The target was a bacterial type II toxin-antitoxin system HicA family toxin.

Target sequence: MSGLGPLKYNEFLRRLAKHGVEERAKGGKGSERILIRPEHPGSNKGPQYPIKHHGSGTTLGVGTIRAALRRFGINPNDL

Starting nanobody binder, numbered sequentially: QVQLVESGGGLVQAGDSLRLSCAASGRTDSTVWMGWFRQAPGKERERVASILLAGGRTDYADSVKGRFTISRDNAKRTLYLQMNTLKPEDTAVYYCAAYITIDDVYWGQGTQVTVSS

All structures and binding effects described here were predicted, and experiments might show something different.

## Round 1

Leu52Asn, in the nanobody's CDR2, was strongly disfavored by the calculation. Leu52 had rested against His19, a helical residue of the target, whereas the variant could not be placed on the target reliably. Asparagine is similar in size to leucine but polar, which suggested that the histidine ring was better served by a hydrophobic neighbor. The starting design remained the baseline.

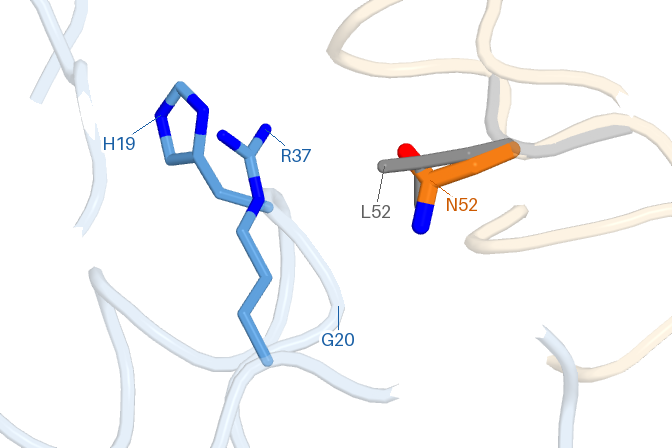
Leu52Asn overlaid on the earlier pose near target His19, Gly20 and Arg37, with the old side chain in gray, the new one in orange and target residues in blue. In every panel, a dashed line is a polar contact in that particular model; only those that persist from model to model count as bonds in the text.

## Round 2

Ser50Thr, also in CDR2, came out ahead in the prediction. Serine had only grazed the target loop at Glu39, His40 and Pro41, while threonine packed against His40 and Pro41. Its extra methyl group probably filled a small gap beside these two rings, outweighing the loss of a contact between binder Trp33 and target Pro38. This variant became the baseline.

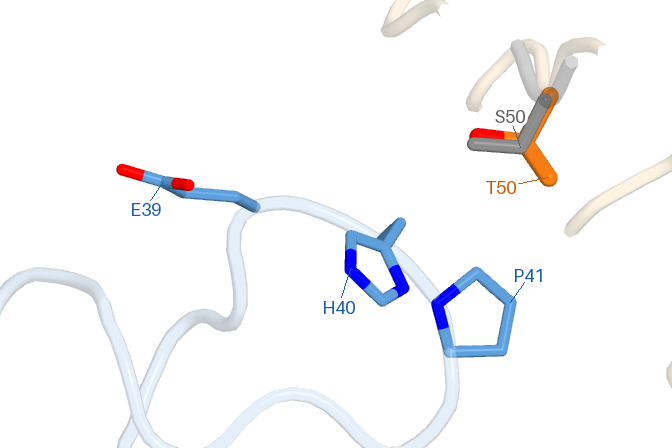
Ser50Thr beside target Glu39, His40 and Pro41.

## Round 3

The calculation favored the CDR2 pair Arg57Thr + Asp59Trp. Both original residues had faced like charges: Arg57 lay near target Arg37, and Asp59 near target Glu39. Thr57 gave up a hydrogen bond to the backbone of target Pro38 and merely brushed Arg37. Trp59 kept the packing on His40, and both covered Glu39 and hydrogen-bonded to it. Binder Arg47, in the framework, also gained a hydrogen bond to the target's Pro41 backbone.

Reduced repulsion and broader packing were both plausible causes, but neither substitution was tested alone. Both entered the baseline.

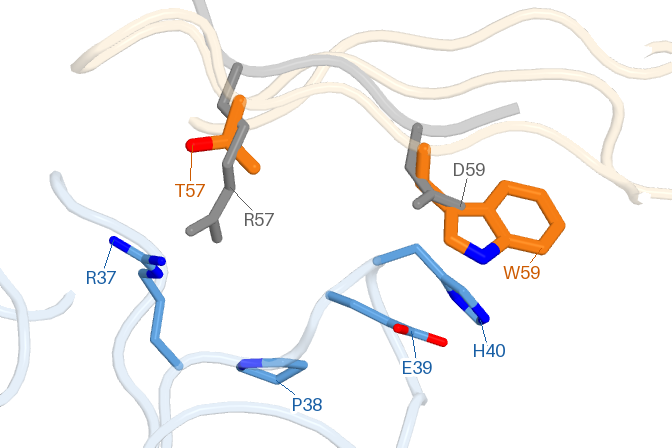
Arg57Thr + Asp59Trp with target Arg37, Pro38, Glu39 and His40.

## Round 4

Trp33Met + Ala54Thr + Trp59Ser came out far behind in the prediction and was discarded. In the baseline, Trp33 of CDR1 spanned target Gly20 and the loop from Pro38 to Pro41, Ala54 touched target His19, and Trp59 covered Glu39 and His40. No dependable complex was obtained for the variant. Removing two large aromatic surfaces was a likely cause, although crowding by Thr54 could not be excluded.

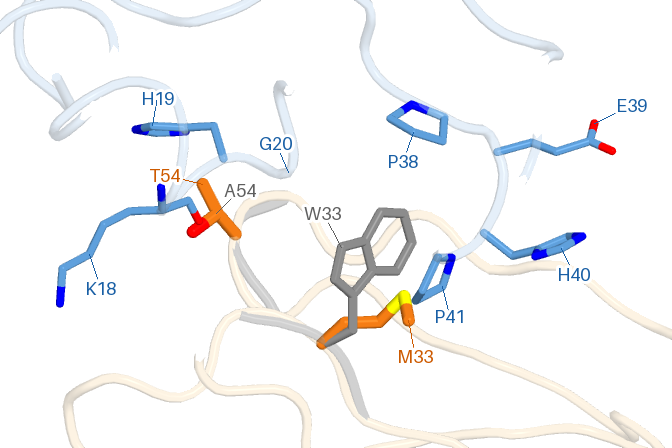
Trp33Met and Ala54Thr superimposed on the earlier pose, with target Lys18 to Gly20 and Pro38 to Pro41.

## Round 5

Thr31Ile left the prediction essentially unchanged. Neither side chain at this CDR1 position made sustained contact with the target, so the added hydrophobic surface apparently had nothing to pack against. Thr31 was kept.

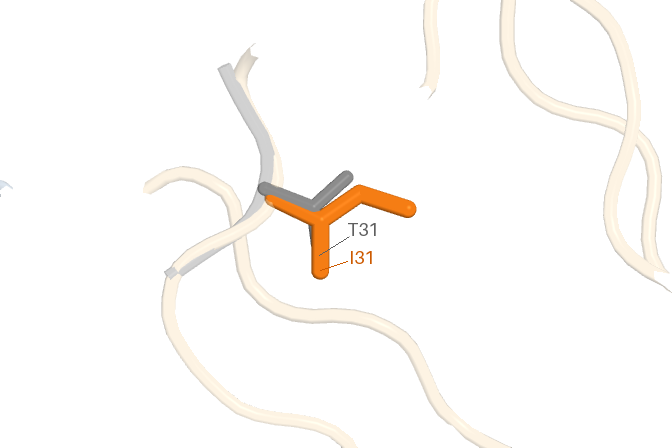
Thr31Ile, with no target residue close enough to be drawn.

## Round 6

Ile102Val, in CDR3, was neither favored nor disfavored by the calculation. Isoleucine had contacted target Pro41 and Gly42, and the shorter valine reached only Pro41. The glycine contact therefore seemed dispensable as long as a branched hydrophobic group still met the proline. The baseline retained Ile102.

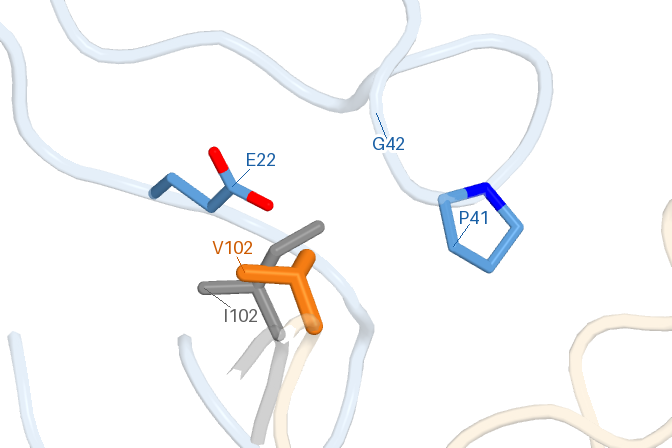
Ile102Val near target Glu22, Pro41 and Gly42.

## Round 7

With Leu52Asn + Trp59Asp, the design fell far behind in the prediction. The pair removed the leucine from target His19 and the tryptophan from target Glu39 and His40, and the binding geometry became uncertain. Restoring an acid near Glu39 may have contributed, but Leu52Asn had produced a similarly large setback by itself in round 1. Neither was adopted.

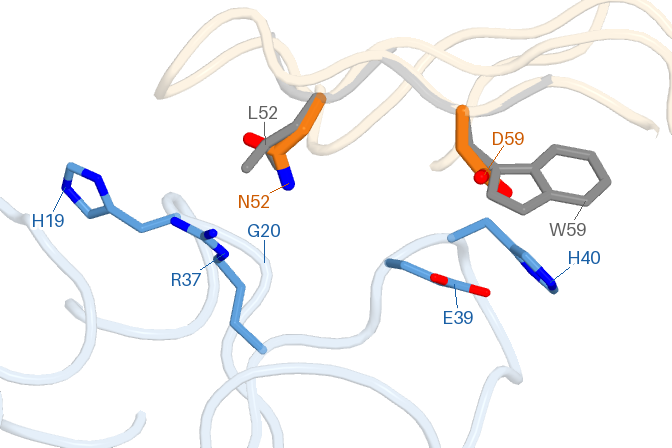
Leu52Asn + Trp59Asp laid onto the earlier pose, with target His19, Gly20, Arg37, Glu39 and His40.

## Round 8

Asp104Leu came out level with the baseline in the prediction. This CDR3 position had no persistent target contact with either residue, which probably explained why exchanging a charge for a hydrophobic group mattered so little. Asp104 stayed.

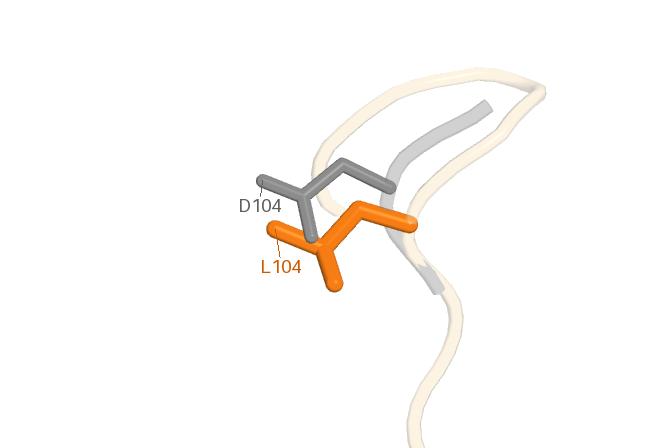
Asp104Leu, with no target residue within drawing range.

## Round 9

The calculation heavily disfavored Asp29Ser + Val32Ile + Thr50Ile. In CDR1, Asp29 had formed a backbone hydrogen bond with target Lys18, and Val32 had packed on the same residue. Thr50 had sat against target His40 and Pro41. The variant lacked a reliable binding mode and was dropped. Two side chains had grown at occupied sites, so crowding was a reasonable inference, but the cause could not be assigned to one substitution.

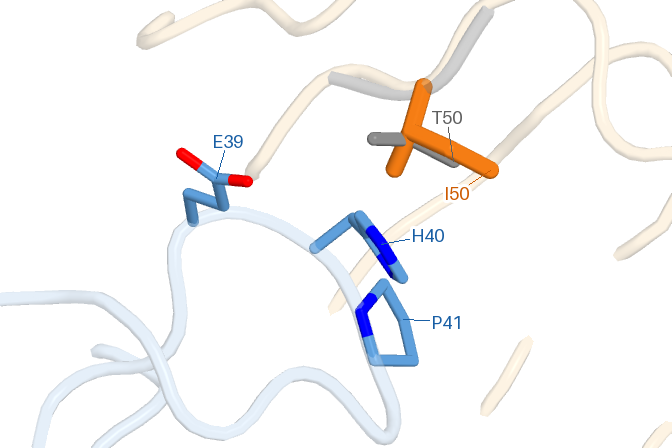
Thr50Ile overlaid on the earlier pose beside target Glu39, His40 and Pro41.

## Round 10

Gly55Asp + Thr57Arg + Ile102Val was favored by the calculation. Gly55, in CDR2, had made no lasting contact, whereas Asp55 formed a salt bridge with target Arg37. The restored Arg57 again put a positive charge near that arginine. Val102 packed on target Pro41 and the strand residue Glu22, where isoleucine had touched Pro41 and Gly42.

Because Ile102Val alone had been neutral, the salt bridge was an attractive explanation, and Asp55 may also have eased the repulsion between the two arginines. Its contribution was not isolated, however. All three substitutions were carried into the new baseline.

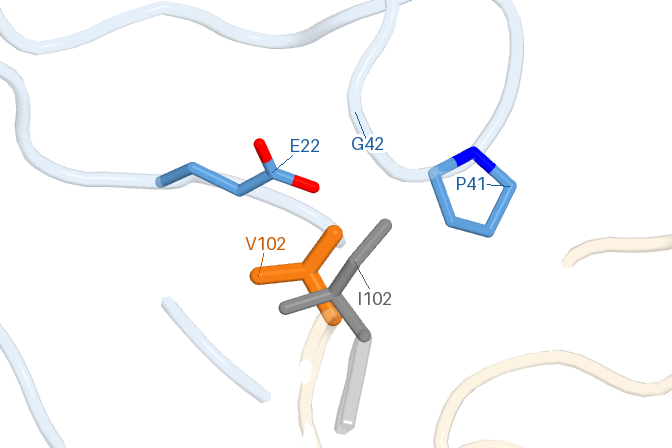
Ile102Val with target Glu22, Pro41 and Gly42.

## Round 11

Leu52Asn + Arg57Glu was strongly disfavored by the calculation, and the baseline stood. Glutamate might have complemented target Arg37 better than Arg57 did, but the variant yielded no trustworthy complex in which to see this. Since Leu52Asn again removed the hydrophobic partner of target His19, the result said little about the charge reversal itself.

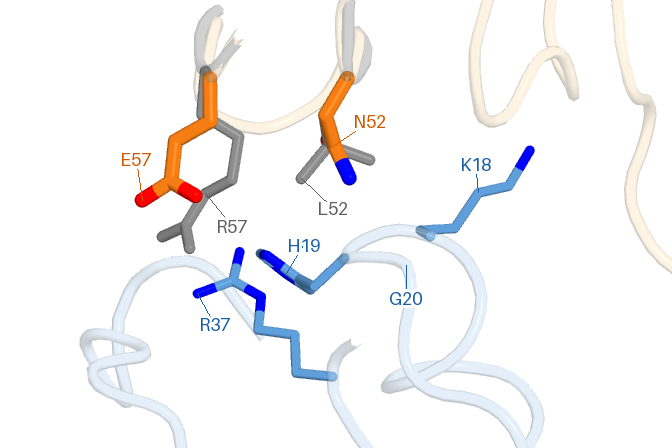
Leu52Asn + Arg57Glu superimposed on the earlier pose, with target Lys18, His19, Gly20 and Arg37.

## Round 12

Leu52Pro + Arg57Pro came out far behind in the prediction. Neither proline held a contact with the target, so the packing of position 52 on His19 disappeared. Binder Asp55 also exchanged its salt bridge with target Arg37 for a backbone hydrogen bond. Proline restricts the main chain and lacks an amide hydrogen, and two of them may have reshaped CDR2. Both were rejected.

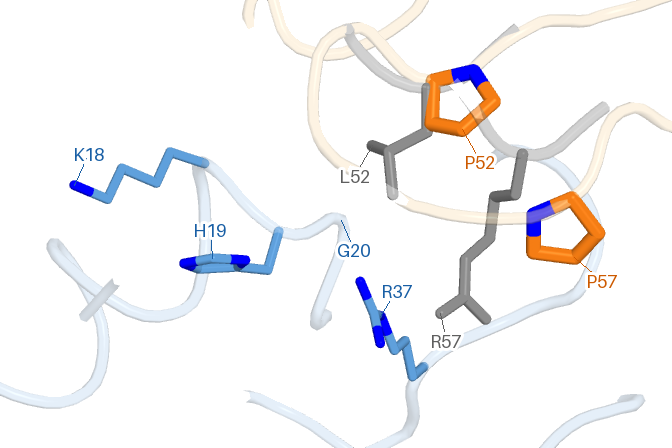
Leu52Pro + Arg57Pro near target Lys18, His19, Gly20 and Arg37.

## Round 13

For Trp33Ser + Tyr99Met, the calculation was sharply unfavorable. Trp33 had lain across target Gly20, Glu39, His40 and Pro41, and Tyr99 of CDR3 had also packed on Pro41. Without these rings, the position of the nanobody on the target was poorly defined. Serine could replace little of the tryptophan's surface, making it the likelier cause, though the pair was not separated. The baseline was unchanged.

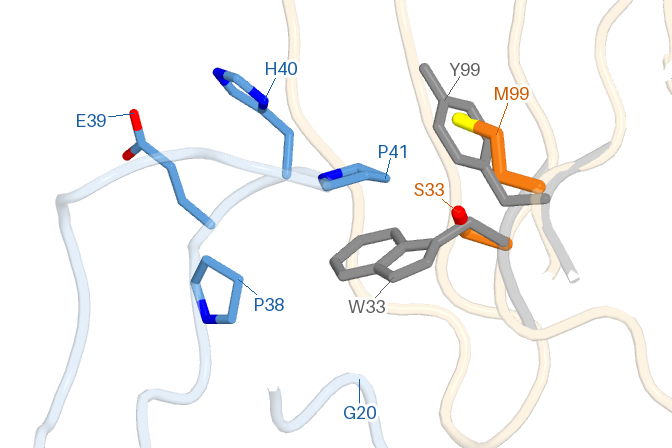
Trp33Ser + Tyr99Met laid onto the earlier pose, with target Gly20 and Pro38 to Pro41.

## Round 14

Trp59Asn + Tyr99Ile came out neither ahead nor behind in the prediction. Asn59 still packed on target Glu39 and His40 but lacked the hydrogen bond to Glu39, and Ile99 preserved the contact with target Pro41. Binder Val102 lost its contact with target Glu22.

Neither aromatic ring thus appeared essential, provided that the replacements maintained the packing. In hindsight, removing the acid at position 59 may have mattered more in round 3 than adding tryptophan. The baseline kept Trp59 and Tyr99.

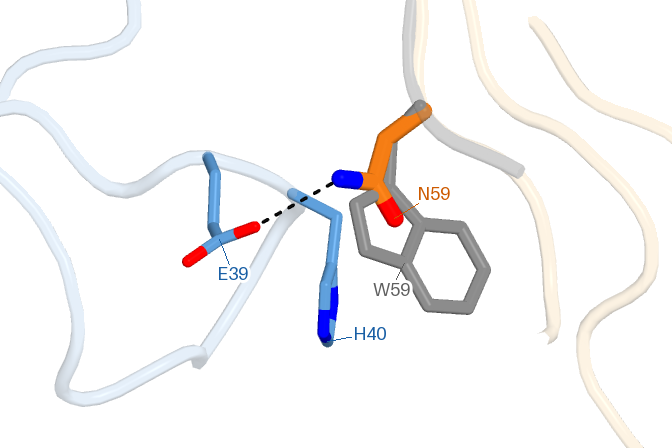
Trp59Asn beside target Glu39 and His40.

## Round 15

The calculation was indifferent to Ser30Leu. Ser30, in CDR1, had only skimmed target Lys18, and the larger leucine found no stable contact. The position seemed too peripheral for extra bulk to help, and serine was retained.

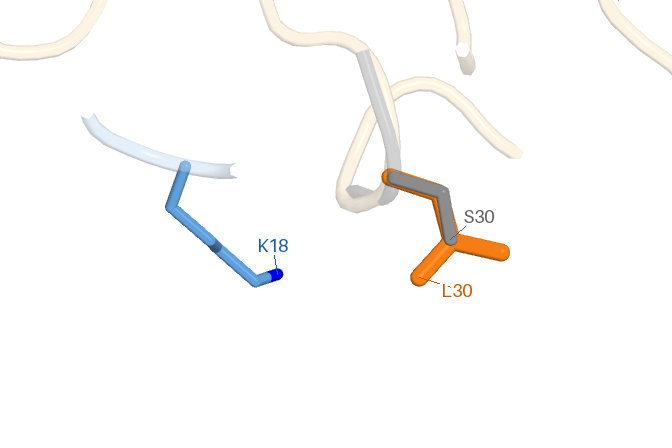
Ser30Leu near target Lys18.

## Round 16

Thr31Glu + Thr50Lys trailed the baseline by a wide margin in the prediction and was not kept. Thr31 had been out of contact, while Thr50 had packed on target Pro41. The variant gave no credible bound arrangement. A long, charged lysine probably fitted poorly in the space that suited threonine. Position 31 had tolerated isoleucine, but that did not rule out an effect of glutamate.

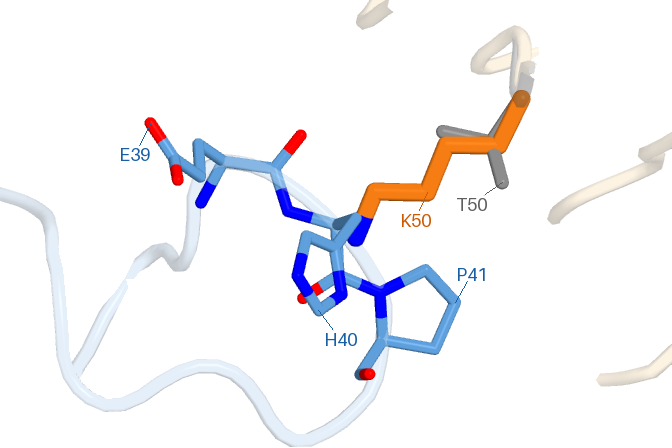
Thr50Lys overlaid on the earlier pose, with target Glu39, His40 and Pro41.

## Round 17

Leu52Ser + Tyr99Val + Val102His was markedly disfavored by the calculation. It altered the binder's contact with target His19 together with two of its contacts with Pro41, one of which, from Val102, had extended to Glu22. The resulting complex was too uncertain to interpret. The setback matched those of the other Leu52 replacements, although the CDR3 changes could have added to it. None was carried forward.

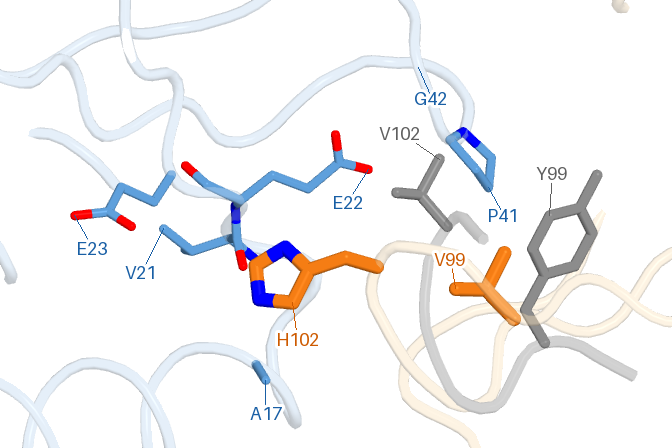
Tyr99Val + Val102His among target Ala17, Val21, Glu22, Glu23, Pro41 and Gly42.

## Round 18

Asp29Asn made no appreciable difference to the prediction. The backbone hydrogen bond with target Lys18 persisted, consistent with an interaction that did not depend on the side chain's negative charge. Asp29 remained in the baseline.

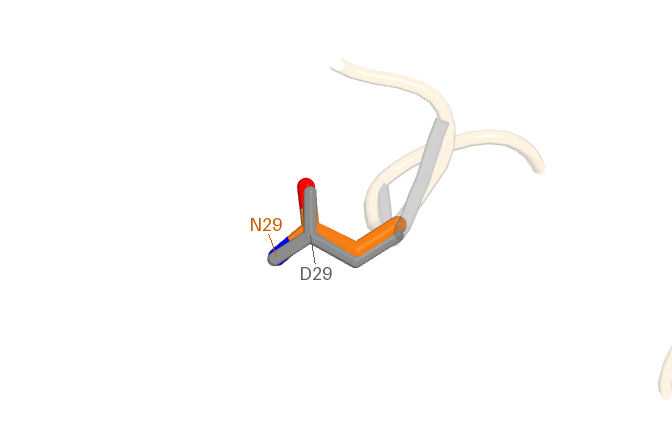
Asp29Asn, with no target residue near enough to be shown.

## Round 19

Trp33Phe + Trp59Phe came out behind in the prediction. Phe33 kept the contacts with target Gly20 and Pro41 but no longer reached Glu39 or His40. Phe59 still packed on those two residues, but it had no donor for the hydrogen bond to Glu39. As that bond had seemed dispensable in round 14, the reduced coverage at position 33 was the more probable cause, though it was not tested alone. Both tryptophans were retained.

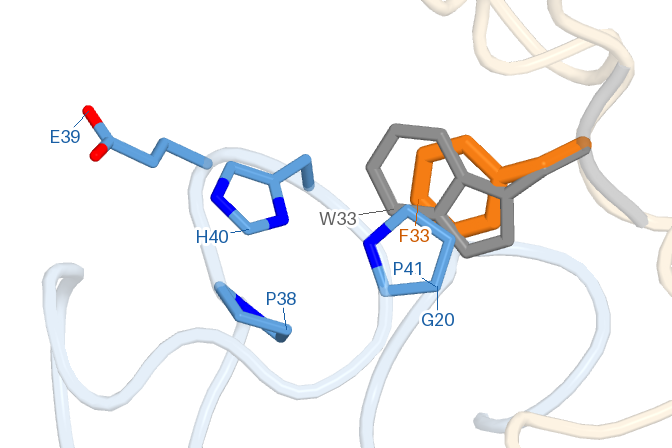
Trp33Phe with target Gly20 and Pro38 to Pro41.

## Resulting design and target preferences

The best design overall was the baseline established in round 10. It differed from the start by Ser50Thr + Gly55Asp + Asp59Trp + Ile102Val, position 57 having returned to arginine. It came out far ahead of the starting nanobody in the prediction, and its interface was modelled with confidence.

Final sequence: QVQLVESGGGLVQAGDSLRLSCAASGRTDSTVWMGWFRQAPGKERERVATILLADGRTWYADSVKGRFTISRDNAKRTLYLQMNTLKPEDTAVYYCAAYITVDDVYWGQGTQVTVSS

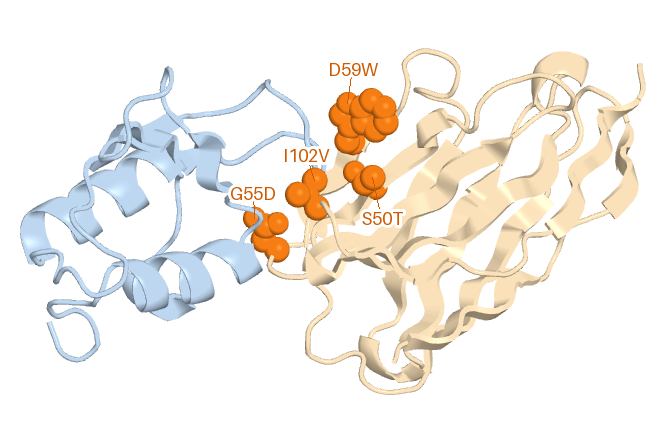
The whole final complex, with the target in pale blue, the binder in pale orange and side chains that differ from the start as orange spheres.

The predictions favored a binder that gripped both the target helix at Ala17 to His19 and the loop from Arg37 to Pro41. On the helix, they favored hydrophobic Leu52 against His19, accompanied by Ala54, while Val32 packed on Ala17 and Lys18. Position 29 kept its backbone bond to Lys18 as either aspartate or asparagine.

On the loop, the preferred arrangement had a broad tryptophan at binder position 33, a compact threonine at 50, and hydrophobic residues at 99 and 102, all surrounding target Pro41. Binder Arg47 hydrogen-bonded to target His40. The favored designs placed an uncharged residue at 59 against target Glu39 and His40, and the best added an acid at 55 opposite target Arg37.

The predictions argued against polar residues or proline at 52, smaller residues at 33, and side chains larger than threonine at 50, although only Leu52Asn among these was tested alone. Added hydrophobicity at the peripheral positions 30, 31 and 104 brought no predicted gain in binding.